# Shaping a Helical Minibinder Against a Bacterial Target

The starting design is an 81-residue minibinder with four helices, set against a putative bacterial enzyme, or possibly one domain of it.

Target sequence: MNPNPRPRPFHQVDVFAGLAYRGNPLAVVLDAQGLDAATMQHFANWTNLSETTFLLPPRDPRADYRVRIFTGSEEFPFAGHPTLGSAHTWLESGGVPKSDGCVVQECAAGLVRIKRDGGRLALPRRP

Starting binder sequence: VERELSDYEAFFADSNLPELRRFYRKMLRVMRRYGLSPEEKEEAFAYAITLMIAYAGKMSDKEFLEAFEAFVRELAERRRQ

Here is the predicted structure of the unmutated complex.
Amino acid sequence: MNPNPRPRPFHQVDVFAGLAYRGNPLAVVLDAQGLDAATMQHFANWTNLSETTFLLPPRDPRADYRVRIFTGSEEFPFAGHPTLGSAHTWLESGGVPKSDGCVVQECAAGLVRIKRDGGRLALPRRP
Amino acid sequence: VERELSDYEAFFADSNLPELRRFYRKMLRVMRRYGLSPEEKEEAFAYAITLMIAYAGKMSDKEFLEAFEAFVRELAERRRQ
């Protein structure tokens, strides 16, 4: 065991802010390069939140980042609220989108364009 | 109504899992023993999250707390320089 693992920025984002009983926040690990899937799944289980996301360098040059999305028990290829929360966190942490007007997420479902409209984020309609 | 609780500290302090809240209390006792400043406490909680992310499912509670205390001791010793 390496006692000095590389620090990784970590945030909790309340996607449902403003509700009387706030929903489970999304946990976001902004720099997950080098983590294996089993470790990501175990950590996601420990958060005890609905979802935890892990951001990675994109493989596709059109994407701003790649994301992996975990529940406490399994990985999903895509999920709407984790997508919006991850994009928000990435932008707030200094992410600079490659394209005007959108953030492009790479995930197991492919590339997902997240529209930016006056500082707000929106997903395209579900196909 | 300013909130000072960082995401690192909140992960433990506000967890729905009792064992994580117990870790929080143990970590606070360690940090109090070494007299950490608020900035040093934040650094210690960030280290704790770093360990949890890196070694989830691979580190015992005892190993975690020992590594945490060693890091806190190092922070306290750094301050004397």

The binder's first helix lies against the target strand bearing Phe10, His11 and Gln12. Its second helix and the preceding loop meet target Trp46. Its third helix reaches from the target's proline-rich N-terminal segment to a nonpolar patch formed by Val29, Leu35 and Phe43.

All structures here are computer predictions, and every outcome is calculated from the modelled interface rather than measured. Each round alters the reference, meaning the best design up to that point.

## 1. Leu17→Arg

Problem: Binder Leu17 sits in a loop, against target Trp46 and Asn48. What happens if it becomes charged?

Solution: Predicted affinity is higher, and the change is kept. Arg17 retains both contacts and hydrogen-bonds to the backbone of target Asn45. Its long stem probably stands in for leucine while its tip adds a polar partner.

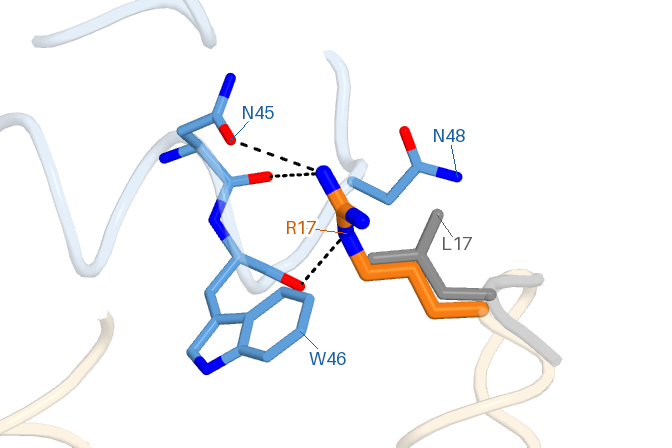
Leu17→Arg beside target Asn45, Trp46 and Asn48, with the old side chain in gray, the new in orange and target residues in blue. Throughout, dashed lines are the polar contacts of just the one model drawn; the discussion ignores those that don't recur across predictions.

## 2. Thr50→Asn/Ala70→Arg

Problem: Binder Thr50, in helix 3, rests on target Pro5 and Pro7, while Ala70 in helix 4 makes no lasting contact. How do these replacements fare?

Solution: The pair gives higher predicted affinity and joins the reference. Asn50 touches target Pro7 and Arg8, hydrogen-bonding to the latter's backbone, while Arg70 only grazes target Pro3. An amide plausibly suits this loop's available backbone groups, though neither change is tested alone.

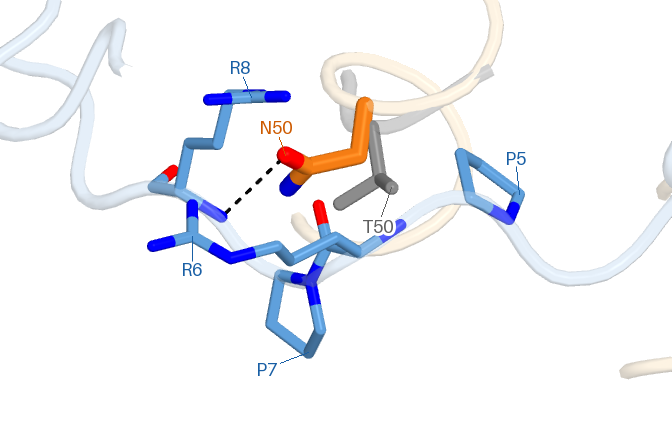
Thr50→Asn with target Pro5, Arg6, Pro7 and Arg8.

## 3. Phe11→Tyr/Ala54→Asp

Problem: Binder Phe11, in helix 1, nestles against target Phe10, Phe43 and Thr47. Ala54 in helix 3 brushes target Pro5 and Thr39. What do a hydroxyl and a carboxylate bring?

Solution: Predicted affinity comes out higher, so both are carried forward. Tyr11 keeps the ring's contacts and hydrogen-bonds to target Thr47. Asp54 lies against target Pro5, bonds to the backbone of Arg6 and forms a salt bridge with Arg8. Both new polar groups find partners, so either or both may be responsible.

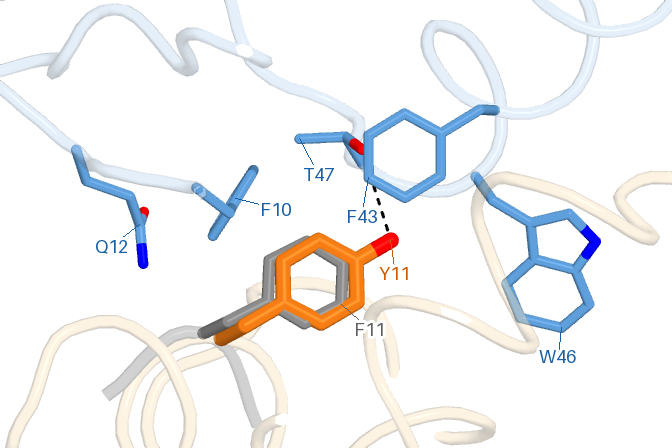
Phe11→Tyr among target Phe10, Gln12, Phe43, Trp46 and Thr47.

## 4. Glu19→Gln/Ile53→Thr

Problem: Binder Glu19, in helix 2, leans on target Trp46, and Ile53 in helix 3 meets target Val29, Leu35 and Phe43. What follows from these similarly shaped substitutes?

Solution: Predicted affinity is much lower, and the reference stands. Gln19 hardly reaches Trp46, and Thr53 loses Leu35. A smaller, polar residue probably covers the nonpolar patch poorly, although Gln19 may share the blame.

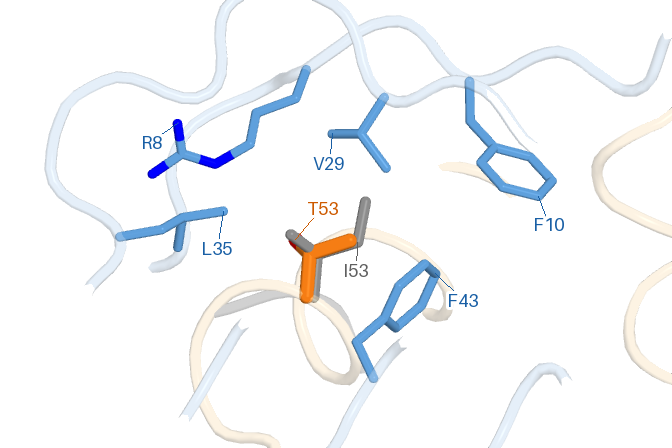
Ile53→Thr near target Phe10, Val29, Leu35 and Phe43.

## 5. Met52→Arg

Problem: Binder Met52, in helix 3, contacts target Phe43. How does another long, flexible side chain compare?

Solution: Arginine gives lower predicted affinity and is dropped. It touches target Phe43 and Trp46, but binder Tyr11 loses its bond to target Thr47, and binder Asp7 loosens from target Gln12. The larger side chain may crowd the interface and displace helix 1.

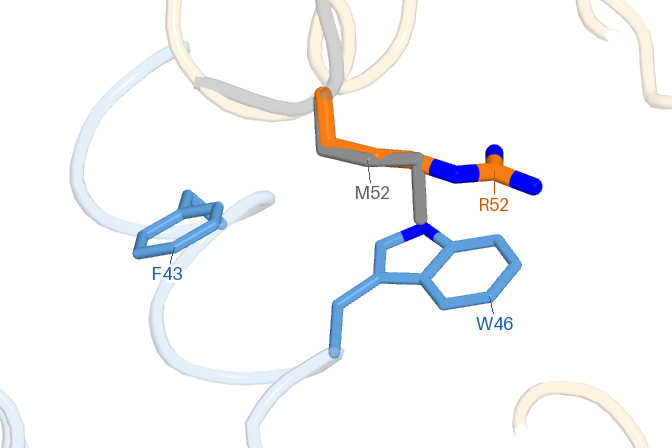
Met52→Arg beside target Phe43 and Trp46.

## 6. Leu20→Ile/Met52→Arg

Problem: Binder Leu20, in helix 2, rests on target Trp46, and Met52 on target Phe43. Does an isomer at position 20 alter the response to arginine?

Solution: Predicted affinity is again lower than the reference's, and neither change stays. Ile20 still touches Trp46, Arg52 reaches both aromatic residues, and binder Tyr11 again loses its hydrogen bond. Arginine alone could explain this, and isoleucine does not rescue it.

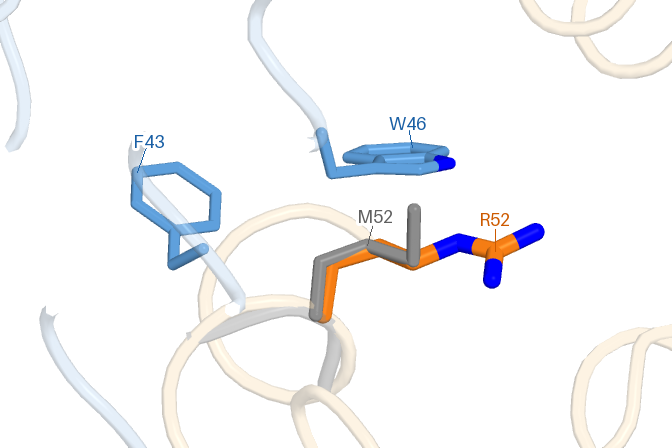
Met52→Arg, from the paired variant, with target Phe43 and Trp46.

## 7. Asp7→Pro

Problem: Binder Asp7, in helix 1, touches and hydrogen-bonds to target His11 and Gln12. What does proline do here?

Solution: The result is lower predicted affinity, so aspartate remains. Pro7 merely rests against His11. With no polar side chain or backbone NH, it is probably unable to pair with this strand, and it may also strain the helix.

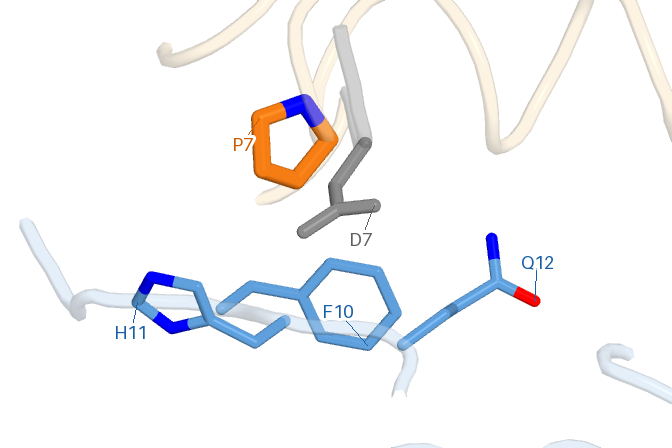
Asp7→Pro alongside target Phe10, His11 and Gln12.

## 8. Arg17→Ala/Glu19→Asp

Problem: Binder Arg17 now bonds to the backbone of target Asn45 and Trp46, and both it and Glu19 lie against Trp46. What happens when both are shortened?

Solution: The variant has much lower predicted affinity and is set aside. Ala17 touches only target Asn48, and Asp19 makes no consistent contact. Reach seems to matter around Trp46, though the two effects cannot be separated.

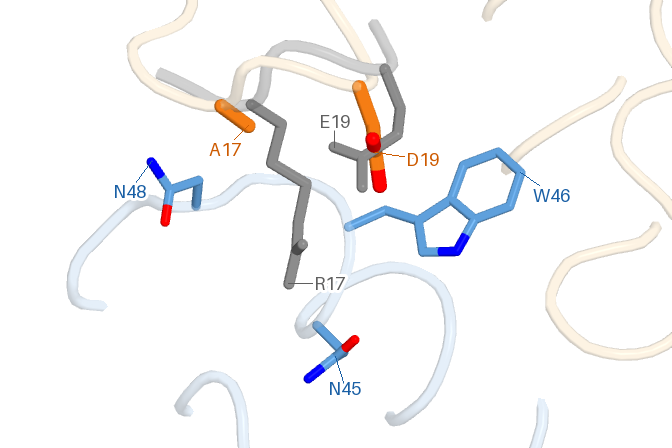
Arg17→Ala/Glu19→Asp with target Asn45, Trp46 and Asn48.

## 9. Tyr11→Asp/Gly57→Gln

Problem: Binder Tyr11 contacts target Phe10, Phe43 and Thr47, while Gly57, in the loop after helix 3, skims target His42. How does this pair behave?

Solution: Predicted affinity is much lower, and both are discarded. The complex cannot be modelled reliably, so the new contacts are unknown. Replacing a ring with a short, charged group among aromatic residues is a likely cost, and the loop may also need glycine's flexibility.

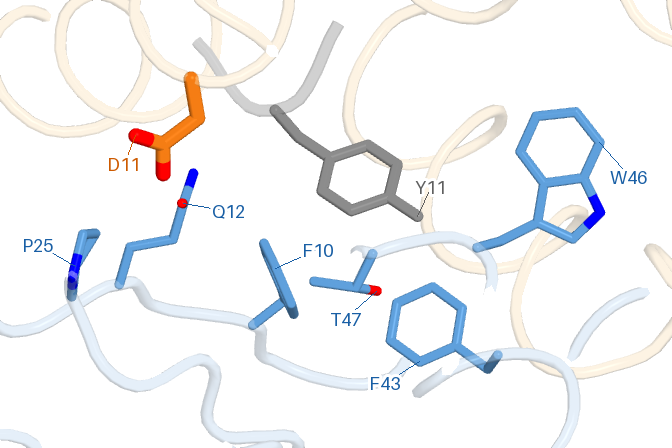
Tyr11→Asp laid onto the reference pose, near target Phe10, Phe43, Trp46 and Thr47.

## 10. Met52→Trp/Arg70→Leu

Problem: Binder Met52 touches target Phe43, and Arg70 now hydrogen-bonds to the backbone of target Met1. What comes of tryptophan and leucine here?

Solution: Together they yield lower predicted affinity, leaving the reference in place. Trp52 meets target Phe43 and Trp46, while Leu70 has no stable contact. Bulk at position 52 may again be unhelpful, but the lost bond at position 70 could also account for it.

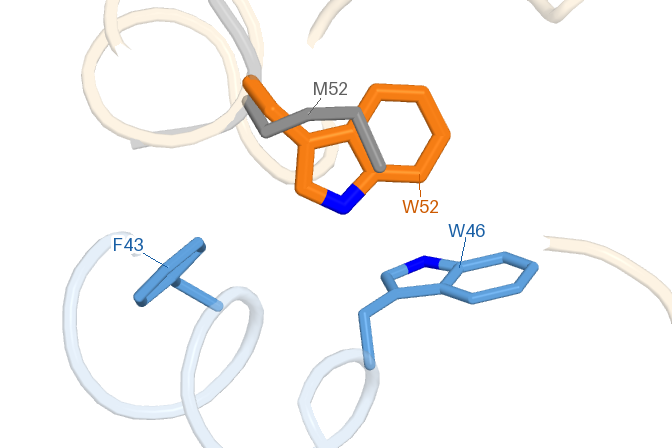
Met52→Trp next to target Phe43 and Trp46.

## 11. Ile49→Arg/Ala56→Glu

Problem: Binder Ile49, in helix 3, lies on target Phe10, and Ala56, just past that helix, sits against target His42 and Phe43. What is the effect of charging both?

Solution: Much lower predicted affinity rules the pair out. No trustworthy binding arrangement emerges. Either change could push a long, charged side chain against an aromatic surface, with too little room or access to water.

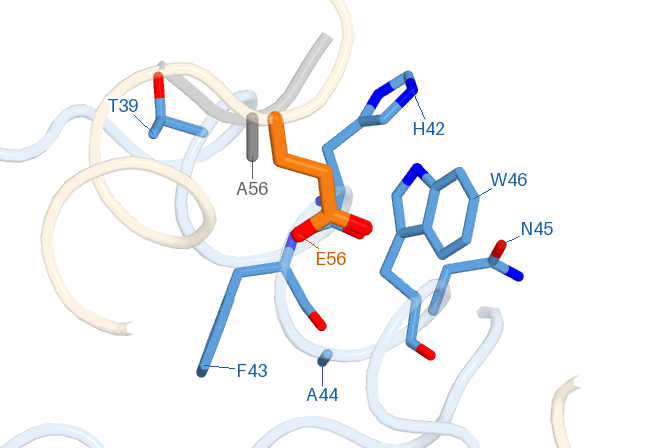
Ala56→Glu laid onto the reference pose, with target Thr39, His42, Phe43 and Trp46.

## 12. Tyr55→Lys/Ala56→Gly

Problem: Binder Tyr55, ending helix 3, covers target Pro3 and Pro5 and bonds to the backbone of Asn4. Binder Ala56 touches target His42 and Phe43. How do more flexible residues compare?

Solution: Predicted affinity ends up much lower, and the reference holds. Lys55 only brushes target Met1 and Pro3. Gly56 scarcely meets His42 and loses Phe43. Aromatic rings stack well on prolines, so losing the ring probably matters, as may losing alanine's methyl group.

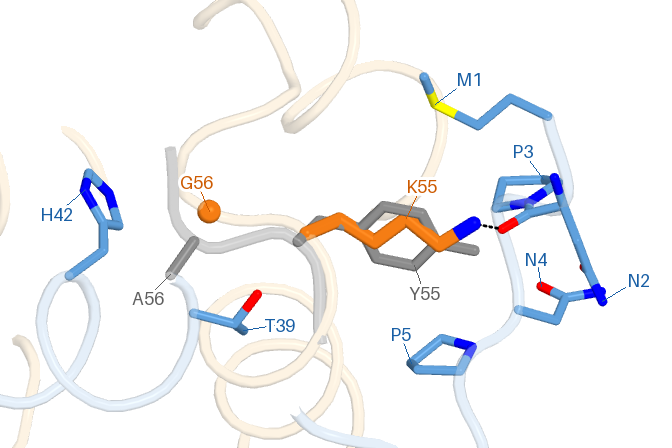
Tyr55→Lys/Ala56→Gly with target Met1 through Pro5, Thr39 and His42.

## 13. Tyr47→Leu/Leu51→Val

Problem: In binder helix 3, Tyr47 touches target Pro5, and Leu51 touches target Pro3 and Pro5. What if both shrink?

Solution: Predicted affinity is essentially unchanged, so the pair is not adopted. Leu47 and Val51 preserve those contacts, suggesting that nonpolar cover matters more here than exact shape.

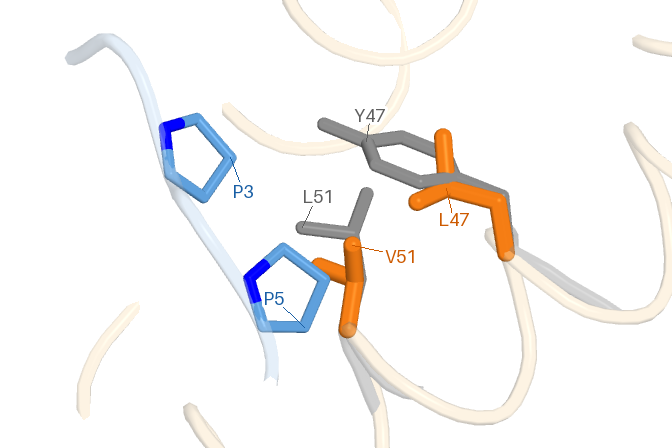
Tyr47→Leu/Leu51→Val against target Pro3 and Pro5.

## 14. Ala10→Gln/Ala56→Leu

Problem: Binder Ala10, in helix 1, grazes target Gln12, while Ala56 meets target His42 and Phe43. What if both grow?

Solution: This design shows much lower predicted affinity and is abandoned. Gln10 remains peripheral. Leu56 keeps His42 but trades Phe43 for target Trp46, and nearby binder Lys58 loses its bond to target Thr39. Leucine may be too large for the site, although its effect is not isolated.

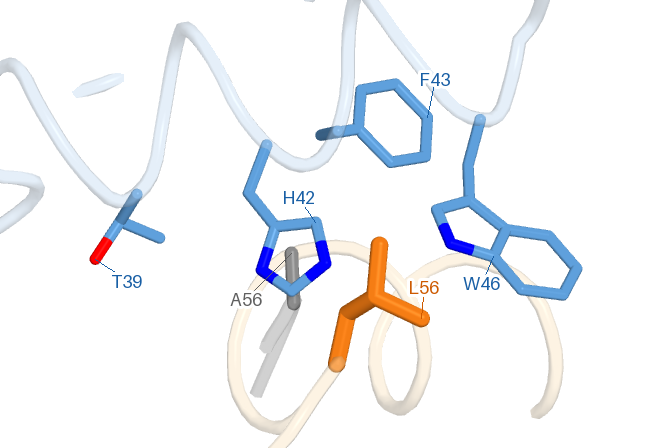
Ala56→Leu among target Thr39, His42, Phe43 and Trp46.

## 15. Tyr47→Arg/Glu63→Asp

Problem: Binder Tyr47 rests on target Pro5, and Glu63 in helix 4 on target Met1. How does the N-terminal segment respond to these changes?

Solution: Predicted affinity is much lower, and neither is retained. Arg47 touches target Asn4 and Pro5 and hydrogen-bonds to Asn4 and the Pro3 backbone. Asp63 nearly loses Met1, while binder Asp54 loses its bond to target Arg6. The segment may be shifting unfavorably, but the contacts do not explain so large a drop.

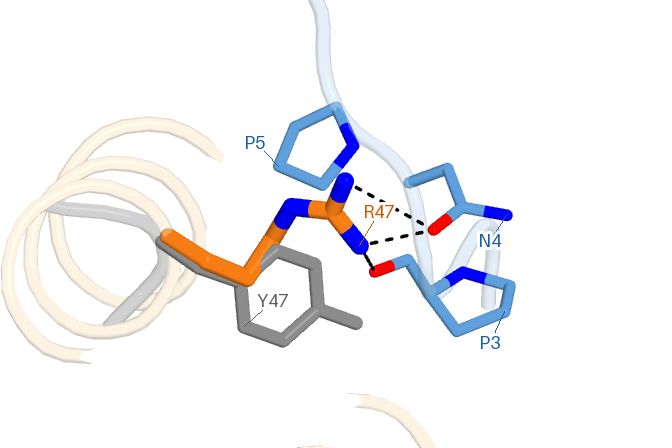
Tyr47→Arg with target Pro3, Asn4 and Pro5.

## 16. Tyr11→Ser

Problem: Binder Tyr11 lies against target Phe10 and Phe43 and hydrogen-bonds to Thr47. What happens with a hydroxyl but no ring?

Solution: Serine leaves predicted affinity much lower, so tyrosine stays. Ser11 bonds to target Gln12 but gives up the original contacts. This single change points to the ring as an anchor, consistent with round 9.

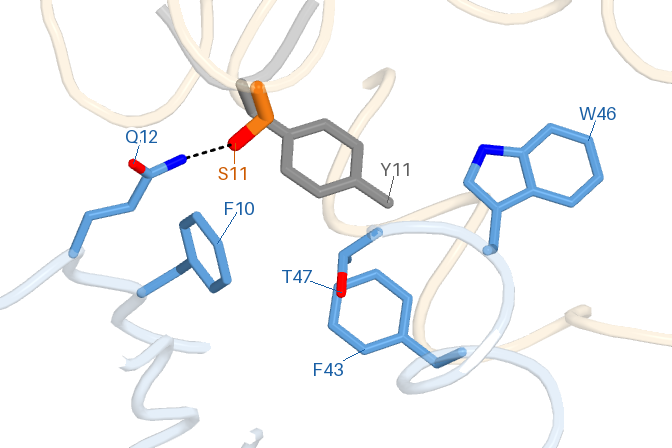
Tyr11→Ser near target Phe10, Gln12, Phe43, Trp46 and Thr47.

## 17. Tyr8→Met

Problem: Binder Tyr8, in helix 1, also touches target Phe10. How much does this ring matter?

Solution: Predicted affinity is about the same, and the reference is retained. Met8 makes only glancing contact with Phe10, so this ring apparently contributes little that methionine cannot.

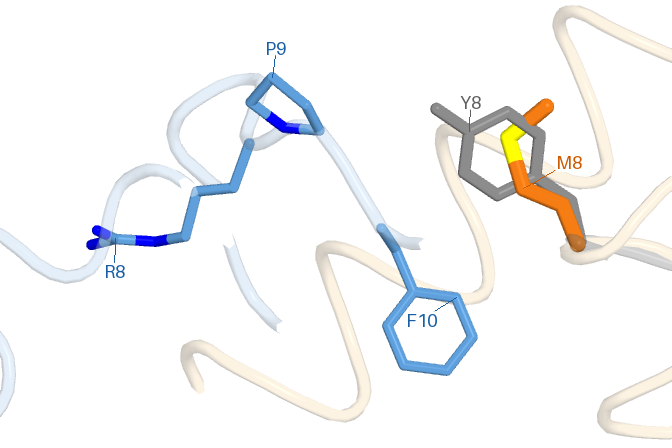
Tyr8→Met beside target Arg8, Pro9 and Phe10.

## 18. Leu20→Phe/Ile49→Leu

Problem: Binder Leu20 contacts target Trp46, and Ile49 contacts target Phe10. What follows when both change shape but stay nonpolar?

Solution: Lower predicted affinity keeps this pair out. Phe20 still meets Trp46, and Leu49 touches target Phe43 as well as Phe10, while binder Asp7 loses its bond to the backbone of target Gln12. A small packing shift is possible, but the contacts give no clear explanation.

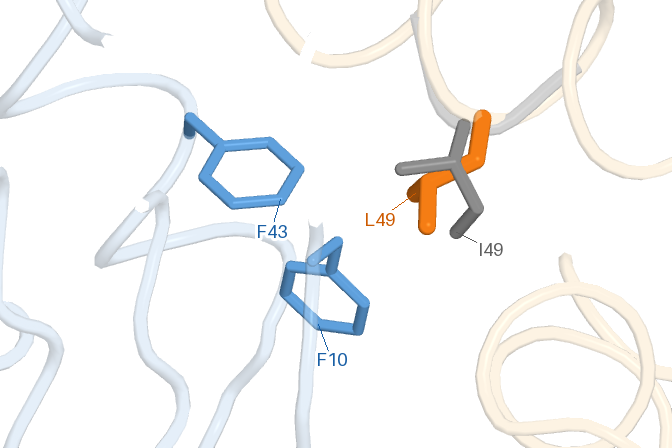
Ile49→Leu with target Phe10 and Phe43.

## 19. Ile53→Pro

Problem: Binder Ile53 covers target Val29, Leu35 and Phe43. How does proline serve at this point in helix 3?

Solution: With proline, predicted affinity is much lower, and isoleucine is kept. The model finds no dependable placement for the binder. Proline probably distorts the helix and, like threonine, covers less of the nonpolar patch.

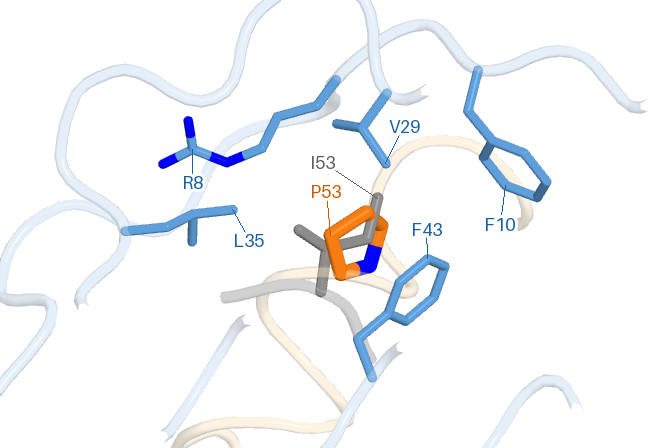
Ile53→Pro near target Phe10, Val29, Leu35 and Phe43.

## What this target wants

The best design is the reference from round 3, carrying Leu17→Arg/Thr50→Asn/Ala70→Arg/Phe11→Tyr/Ala54→Asp. Its interface is modelled with confidence, and its predicted affinity is much higher than the starting design's.

Final binder sequence: VERELSDYEAYFADSNRPELRRFYRKMLRVMRRYGLSPEEKEEAFAYAINLMIDYAGKMSDKEFLEAFERFVRELAERRRQ

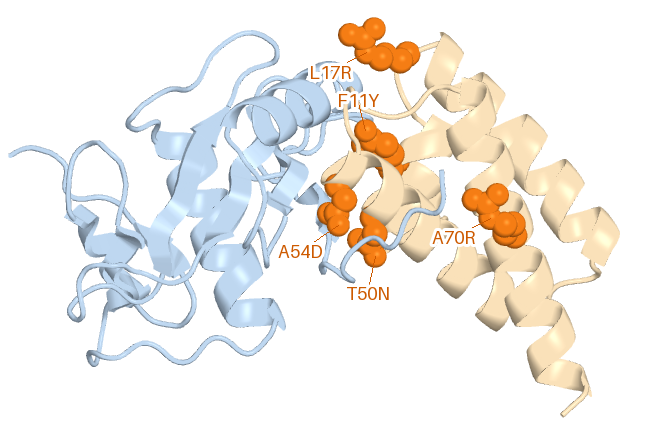
The final complex, with the target in pale blue, the binder in pale orange and side chains that differ from the start as orange spheres.

The predictions favor a nonpolar center: an aromatic ring at binder position 11 against target Phe10 and Phe43, and isoleucine at 53 against target Val29, Leu35 and Phe43. Methionine at binder position 52 fares better than arginine. Paired changes also suggest keeping binder Ile49, Leu20, a small Ala56, and Tyr55 over the target's prolines.

Around that center, they favor polar side chains that reach a partner. Binder Asp7 pairs with target His11 and Gln12, and binder Arg17 with the backbone around target Trp46. Binder Asn50 and Asp54, each introduced alongside another change, engage the target's Arg6 to Arg8 stretch. Binder positions 8, 47 and 51 appear to tolerate other nonpolar residues.

The models argue against proline at binder positions 7 and 53, small polar residues at 11 and 53, and, less directly, bulk or charge at 52 and 56. An added contact does not guarantee higher predicted affinity, especially when established ones are lost.